Q: The target is a bacterial cupin with this sequence: MNIAVYEFAGEGMQRVFENEKWTVGIKNWKPANDVTGIDCLERHNKTDELFVLVEGACTLVYANEEKNGLVFGAVHMQPNKVYNIPAALWHNTITRKGTKMILIEDSNTSMNNSDILELKEEQIAELRSLA

The starting binder is this nanobody: EVQLVESGGGLVQPGGSLRLSCAASGFDFSKIWMSWVRQAPGKGLEWVATINRKGNVADYVDSVKGRFTISRDNAKKSLYLQMNSLRAEDTAVYYCAKDEETDSSPEDAYRGQGTLVTVSS

In silico complex, binder last:
């Protein structure tokens, strides 16, 4: 047996390792995560997702449902820290070209337990202002 | 099941044009960002262009900017790539690719079988 090494240098995300418990992905910049492309939030209703910034810049945007609608927030990531997106939190990543991240999630995460919220233009503008 | 079927490739001279098409089925096409990627003989996959759900935001690899135009028709569940001013370096198999719907889907990136574009004098 040898120590396995995984890498991905392409655009977007590749799941480079998974077992029955957790999946590890390399997530590089893609147009949908650029500040000019961001148009939705997602949530994983039963599972957490972890992000580590390796290189570049990422703003983790999120939203909470409150009485009068969505309230947006943001966290500007720093290298060498682990960020947890808890289950059911609306979120996305806004990155710039050259950004590289590691993501880790429960392997039971799927579209069956996830939601996508398409944003209206004024919501998109608000998210861009937080980036 | 997801299916992506590319067409429109062929042999063309440098400076010529081709229009590629991709017919999509098995998923809600209007909710997914779509891309074209290509693979030249003996090379890895290269991202070419991406278009958002509504078709009003697009981005391109620098080598094709100004020459290629990505577009979509959500009613027809179809993705297009208009390729103008073709060069020998554009010779590749071109693939239609659906983006992952969320980070949560373990195998959500998908591409079809491809269509060959050969640019040769």
């Amino acid at each position: 047996m040898n120590i396995a090494v995984y890498e991905f240098a392409g655009e977007g995300m590749q799941r480079v390792f998974e077992n029955e418990k957790w999946t590890v992905g390399i997530k590089n910049w893609k147009p949908a995560n650029d500040v000019t492309g961001i148009d939705c939030l997602e949530r994983h209703n039963k599972t957490d997702e972890l992000f580590v910034l390796v290189e570049g810049a990422c703003t983790l945007v999120y939203a909470n449902e409150e009485k009068n609608g969505l309230v947006f927030g943001a966290v500007h990531m720093q290298p060498n820290k682990v960020y947890n997106i808890p289950a059911a939190l609306w979120h996305n990543t806004i990155t710039r070209k050259g950004t590289k991240m590691i993501l880790i999630e429960d392997s039971n995460t799927s579209m069956n337990n996830s939601d996508i919220l398409e944003l209206k233009e004024e919501q998109i503008a608000e998210l861009r202002s937080l980036a | 099941e997801v299916q992506l079927v590319e067409s429109g490739g062929g042999l063309v001279q440098p400076g010529g044009s081709l229009r590629l098409s991709c017919a999509a089925s098995g998923f809600d096409f209007s909710k997914i960002w779509m891309s074209w990627v290509r693979q030249a003989p003996g090379k890895g996959l290269e991202w070419v262009a991406t278009i958002n759900r509504k078709g009003n935001v697009a981005d391109y690899v620098d080598s094709v900017k100004g020459r290629f135009t990505i577009s979509r028709d959500n009613a027809k569940k179809s993705l297009y790539l208009q390729m103008n001013s073709l060069r020998a370096e554009d010779t590749a198999v071109y693939y239609c690719a659906k983006d992952e719907e969320t980070d949560s889907s373990p195998e959500d990136a998908y591409r079809g079988q491809g269509t060959l574009v050969t640019v040769s004098s």

Where do they meet?

A: Structures and binding effects alike come from computer modelling, not measurement. Numbering runs sequentially along each chain, without an antibody scheme. The binder's Trp33, Trp47, Thr50 and Asp59 gather around target Pro31, in a helix, while its Arg53 pairs with target Asp39. CDR3 reaches a highly charged area that includes target Arg15, Lys27, Lys30 and Glu42.

Q: What does R53K do in CDR2?

A: It ranks lower than the start, which remains the current lead. Arg53 packs against target Asp39 and forms a salt bridge with it, whereas the lysine variant cannot be placed reliably. Lysine keeps the charge, so arginine's broad guanidinium group may be what matters.

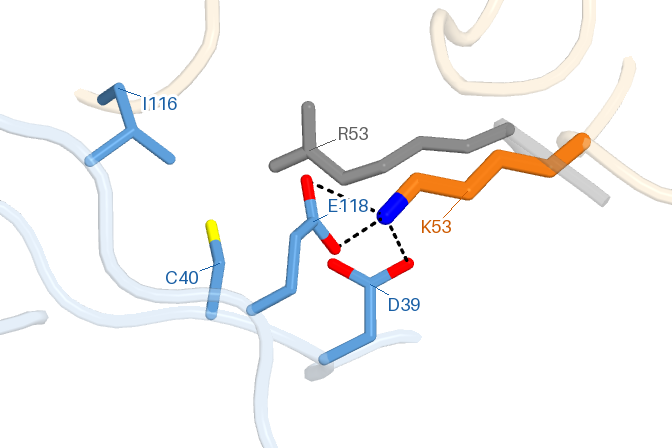
R53K, with the old side chain in gray, the new one in orange, and target Asp39, Cys40, Ile116 and Glu118 in blue. Throughout, dashed lines are the polar contacts of just the one model drawn; the description keeps to bonds found in a majority of the models.

Q: And D99P with P106D, both in CDR3?

A: Predicted affinity falls. Binder Asp99 has a salt bridge to target Lys30, and Pro106 grazes target Arg15. Proline cannot supply that bridge, but with two edits and no dependable model of the complex, the cause stays open.

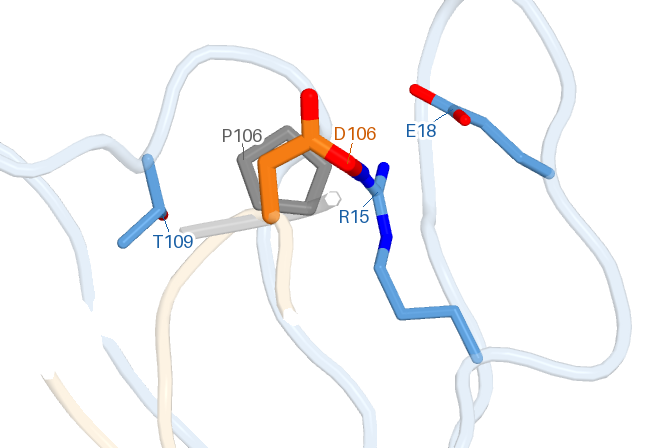
P106D beside target Arg15, Glu18 and Thr109.

Q: How does D103F fare?

A: This variant scores below the start. In CDR3, Asp103 forms a salt bridge with target Lys27 and backbone hydrogen bonds to target Arg15 and Glu42, though its charge lies near Glu42 and Glu49. The variant's placement is uncertain; a nonpolar ring may be ill suited to such polar surroundings.

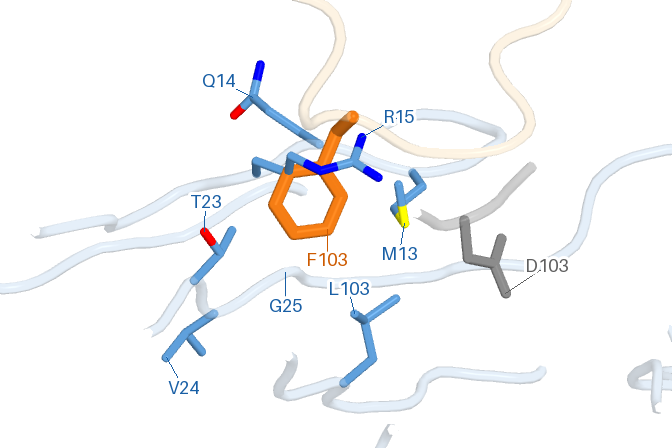
D103F laid onto the earlier pose, with target Met13, Arg15, Val24 and Leu103.

Q: What about W33R in CDR1?

A: It is predicted to destabilize the complex. Trp33 lies against target Pro31, Ala32, Gly37 and Asp39 and hydrogen-bonds to Asp39. No clear binding mode emerges with arginine, which probably cannot replace the wide, flat indole.

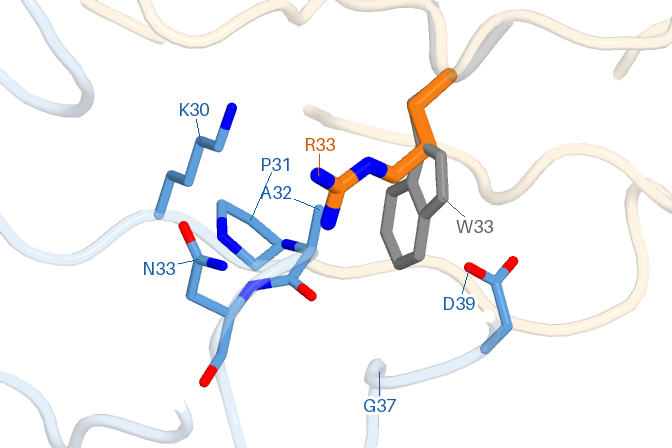
W33R laid onto the earlier pose, with target Pro31, Ala32, Gly37 and Asp39.

Q: What happens with R53Y and S104G together?

A: The pair ranks lower. Tyrosine removes the charge that Arg53 offers target Asp39, and glycine removes the side chain of Ser104, a CDR3 residue resting on target Thr109. The new contacts are unresolved, and either edit could be responsible.

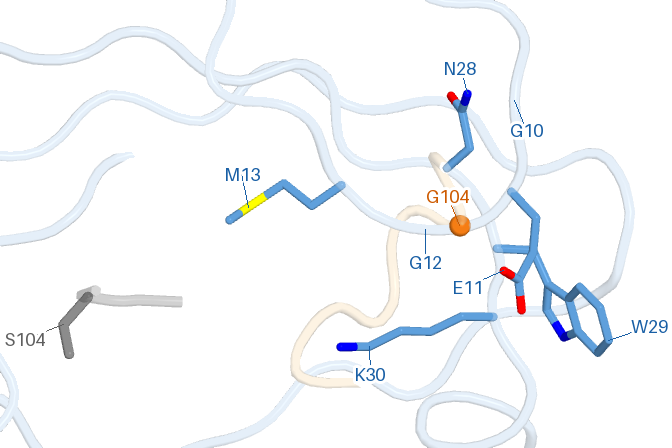
S104G laid onto the earlier pose, with target Glu11, Met13, Trp29 and Lys30.

Q: And W33V?

A: Predicted affinity drops, and the binder has no convincing position. Valine is hydrophobic, but it cannot hydrogen-bond to target Asp39 and is probably too short to cover target Pro31 and Gly37 as tryptophan does.

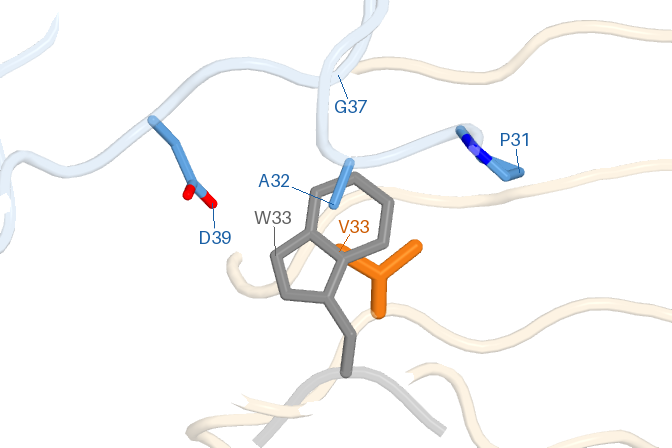
W33V facing target Pro31, Ala32, Gly37 and Asp39.

Q: What does V57Y do in CDR2?

A: It ranks far higher and becomes the current lead. Val57 hardly reaches target Thr36, while Tyr57 hydrogen-bonds to it and packs along the loop at Thr36 and Gly37. A longer side chain with a polar tip seems to suit this loop, even though binder Glu101 stops packing on target Met111, and binder Asp103 on target Lys27.

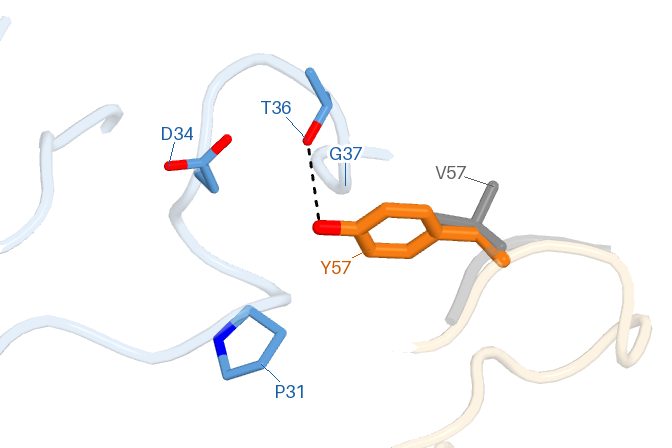
V57Y with target Pro31, Asp34, Thr36 and Gly37.

Q: On that background, how do E100G and E107D fare in CDR3?

A: Predicted affinity rises, and both edits join the current lead. Position 100 only brushes target Lys30, before and after. Glu107 has no lasting contact, but Asp107 forms a salt bridge with target Lys30, packs against Gly12 and Lys30, and hydrogen-bonds to the target's backbone at Met13. Binder Asp103 also trades its bridge to target Lys27 for hydrogen bonds to His44 and His91. The contacts point toward the shorter acid, but glycine may help the loop settle, so neither edit gets sole credit.

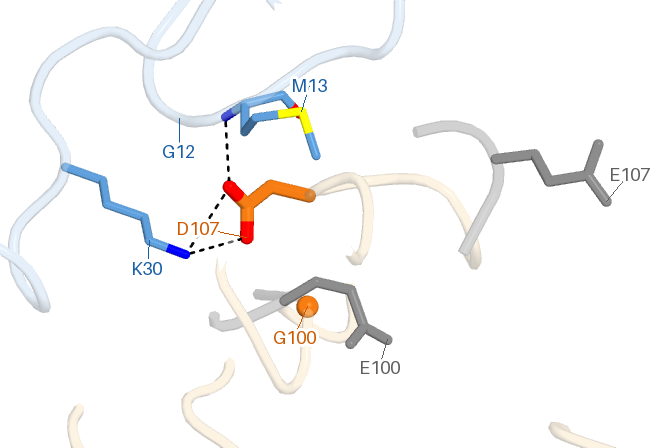
E107D and E100G near target Gly12, Met13 and Lys30, with the old binder laid onto the new pose.

Q: What if G100Q follows?

A: It scores far below the current lead. Glutamine merely skims target Met13, where glycine skims Lys30. Elsewhere, binder Trp33 loses its hydrogen bond to target Asp39, and binder Thr102 leaves target His44. This suggests that glycine allows a loop shape that a long side chain disturbs.

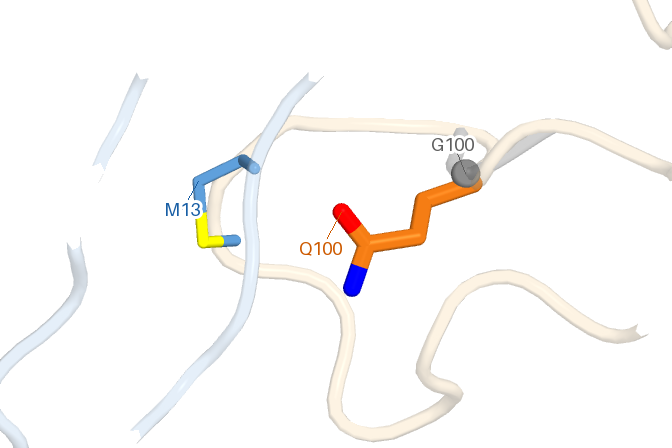
G100Q next to target Met13.

Q: And Y57S with E101D?

A: Predicted affinity falls sharply, with no trustworthy structure to inspect. Serine lacks the ring that Tyr57 lays on target Thr36 and Gly37, and aspartate shortens the CDR3 side chain touching target Met111. Losing the ring is a plausible cause, though this variant does not isolate it.

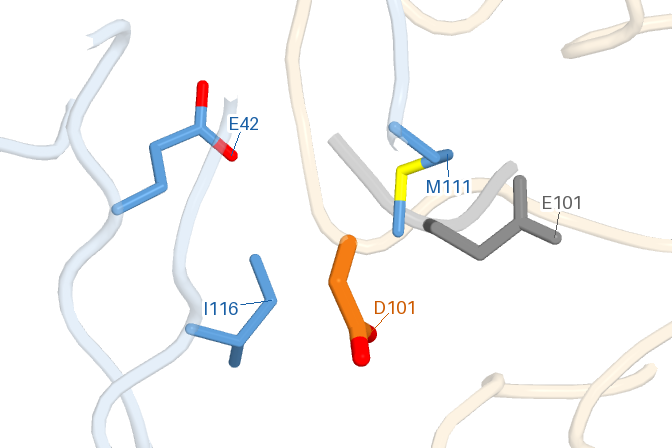
E101D with target Glu42, Met111 and Ile116.

Q: How about D103R with P106D?

A: That variant ranks far lower. Asp103 hydrogen-bonds to target His44 and His91 and packs against Glu42 and Phe51. The binder shifts, and Arg103 instead pairs with target Glu18 while lying against the like-charged Arg15. Asp106 keeps none of proline's packing on target Met13 and Arg15. Both losses may contribute.

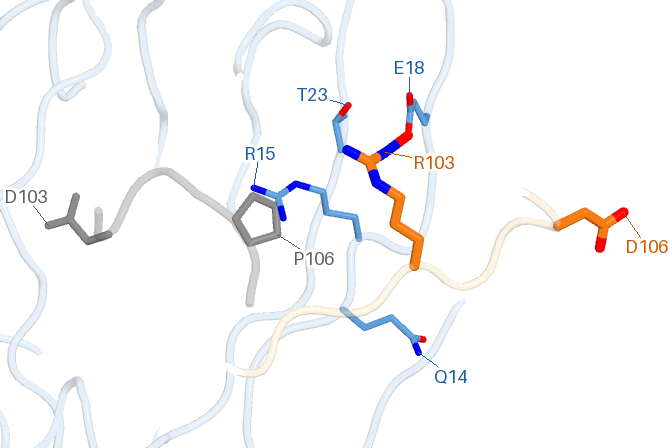
D103R and P106D near target Gln14, Arg15, Glu18 and Thr23, with the old binder laid onto the new pose.

Q: What do T50M in CDR2 and T102N in CDR3 do?

A: Together they are predicted to destabilize the complex greatly. Met50 keeps threonine's contact with target Pro31 and adds Lys30. Asn102 stays on target Glu42 and His44 but exchanges Ile116 for Met111. Its neighbour Asp103 loses the hydrogen bonds to the target histidines, which may explain the result, though either edit could set that off.

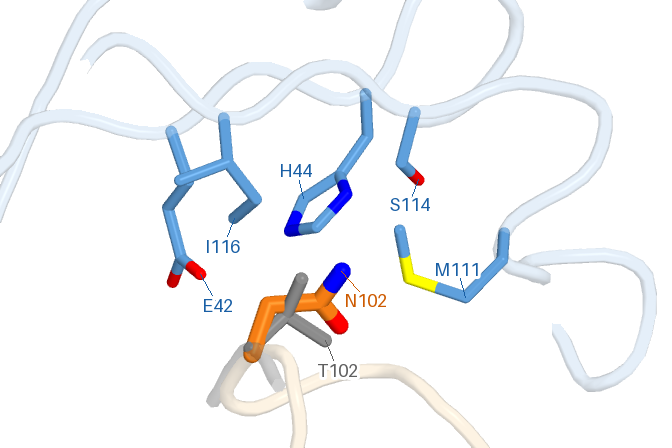
T102N among target Glu42, His44, Met111, Ser114 and Ile116.

Q: And D108F in CDR3?

A: It scores above the current lead and takes its place. By this stage Asp108 has no persistent target contact, and Phe108 only grazes target Glu11, so the contacts do not explain the gain. Removing a negative charge near that glutamate might help.

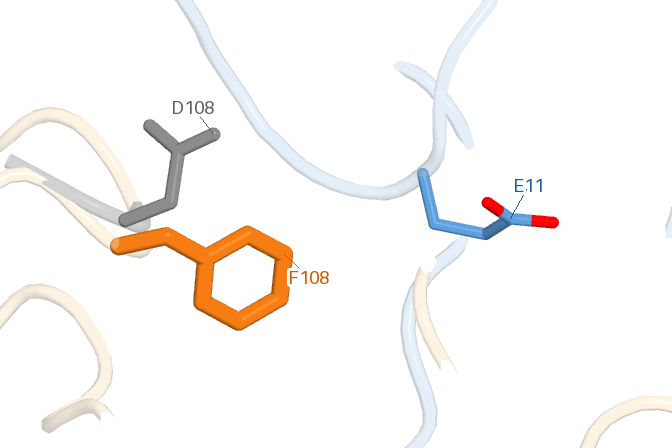
D108F near target Glu11.

Q: What does T50G do from there?

A: Predicted affinity is about unchanged, and the current lead keeps Thr50. Glycine gives up the packing against target Pro31, while binder Asp103 regains its salt bridge to target Lys27. The threonine contact appears either minor or compensated.

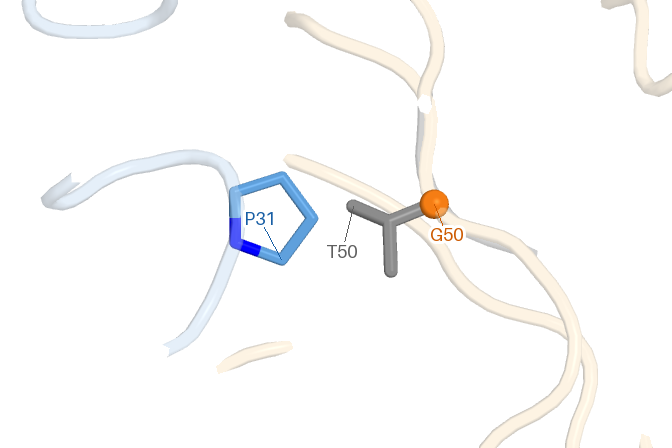
T50G beside target Pro31.

Q: What about D103R combined with F108D?

A: It scores far below the current lead. The binder moves, and Arg103 abandons the target histidines for a salt bridge with target Glu18 and hydrogen bonds to the backbone at Ser107 and Met111. Asp108 loses the faint touch on target Glu11. Undoing D108F probably costs something, but both variants carrying Arg103 shift, which suggests that arginine fits poorly despite the nearby target acids.

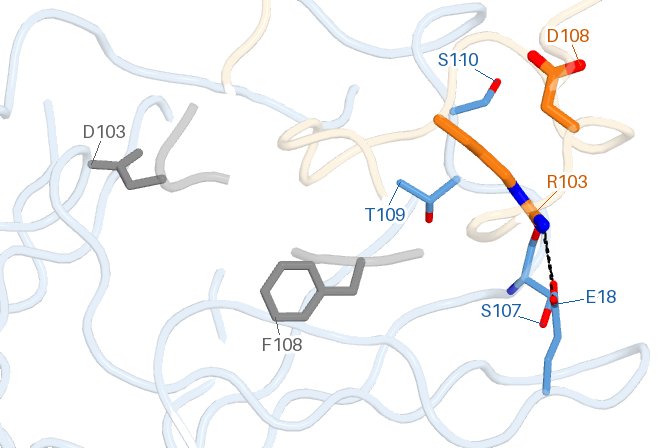
D103R and F108D with target Glu18, Ser107, Thr109 and Ser110, the old binder laid onto the new pose.

Q: How does S104K fare?

A: Predicted affinity falls steeply. In the current lead, Ser104 hydrogen-bonds to target His44 and Glu105 and has a backbone hydrogen bond to target Arg15. Lysine keeps the backbone bond and forms a salt bridge with Glu105, but loses His44 and presses its positive charge against Arg15. Bulk and repulsion probably outweigh the new bridge.

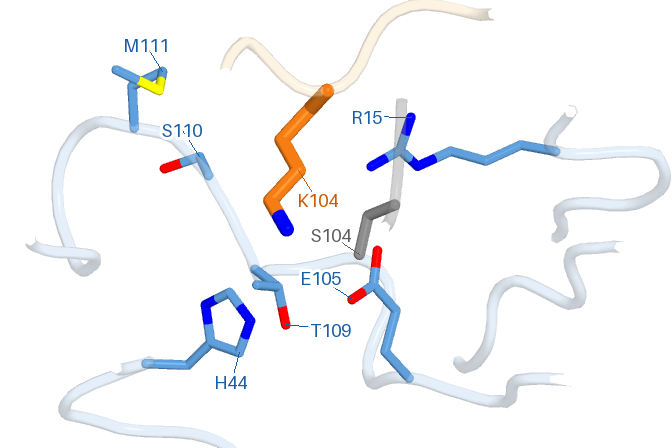
S104K near target Arg15, His44, Glu105 and Ser110, with the old binder laid onto the new pose.

Q: And D103H?

A: It ranks lower. Histidine removes the like-charge pairing with target Glu42, Glu49 and Glu105, still packs against target Phe51, and hydrogen-bonds to target Lys27. However, it lacks aspartate's bonds to target His44 and His91, which appear to be worth more than the relief from repulsion.

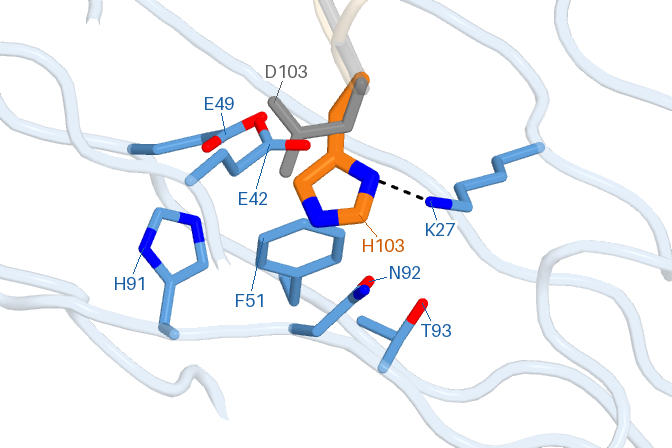
D103H among target Lys27, Glu42, Glu49, Phe51 and His91.

Q: What does Y57W do?

A: The edit is predicted to destabilize the complex. Tryptophan covers target Pro31, Thr36 and Gly37 as tyrosine does, but its hydrogen bond goes to the backbone of Thr36, and binder Asp59 comes off Pro31. The larger ring may crowd this patch.

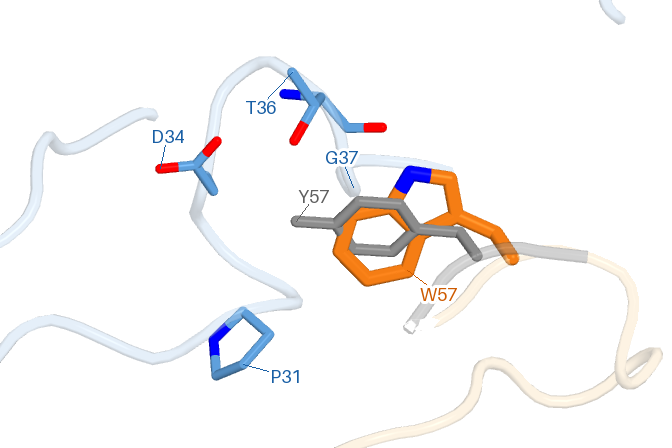
Y57W with target Pro31, Asp34, Thr36 and Gly37.

Q: Which design ranks highest overall?

A: The one carrying V57Y, E100G, E107D and D108F. It ranks far higher than the start, and its interface is predicted with confidence. Its sequence is: EVQLVESGGGLVQPGGSLRLSCAASGFDFSKIWMSWVRQAPGKGLEWVATINRKGNYADYVDSVKGRFTISRDNAKKSLYLQMNSLRAEDTAVYYCAKDGETDSSPDFAYRGQGTLVTVSS

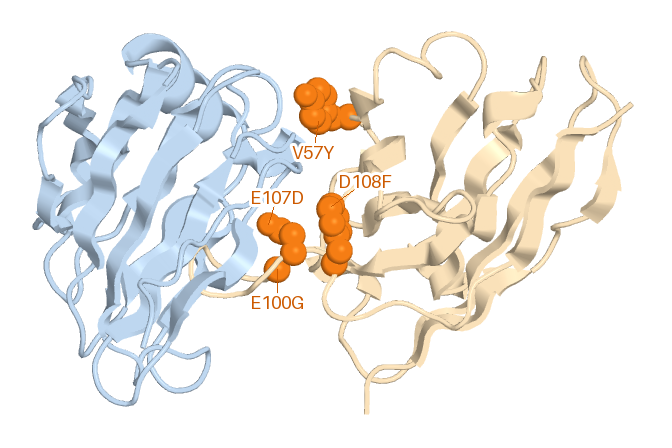
The final complex, with the target in pale blue, the binder in pale orange and the side chains that differ from the start as orange spheres.

Q: What does this target want from a binder?

A: Around target Pro31 and the loop from Thr36 to Asp39, the predictions favor aromatic side chains that also hydrogen-bond, namely binder Trp33 and Tyr57, with Arg53 pairing with Asp39. Binder Thr50 can shrink to glycine with little predicted effect.

In CDR3 they favor compact polar residues: Asp103 toward target His44 and His91, and Ser104 toward target His44 and Glu105. They also favor Gly100 alongside Asp107, which engages target Lys30 and the Met13 backbone, and they prefer phenylalanine to aspartate at 108 for unclear reasons. Binder Thr102 packs on target Glu42, His44 and Ile116, though no variant isolates its contribution.

The predictions argue against trading away binder Trp33, Arg53 or Asp103, enlarging the ring at 57, or placing glutamine at 100 or lysine at 104. Charge matching alone is a poor guide here, because the target's acids sit among basic residues and histidines, where size and hydrogen-bond geometry seem to count for more.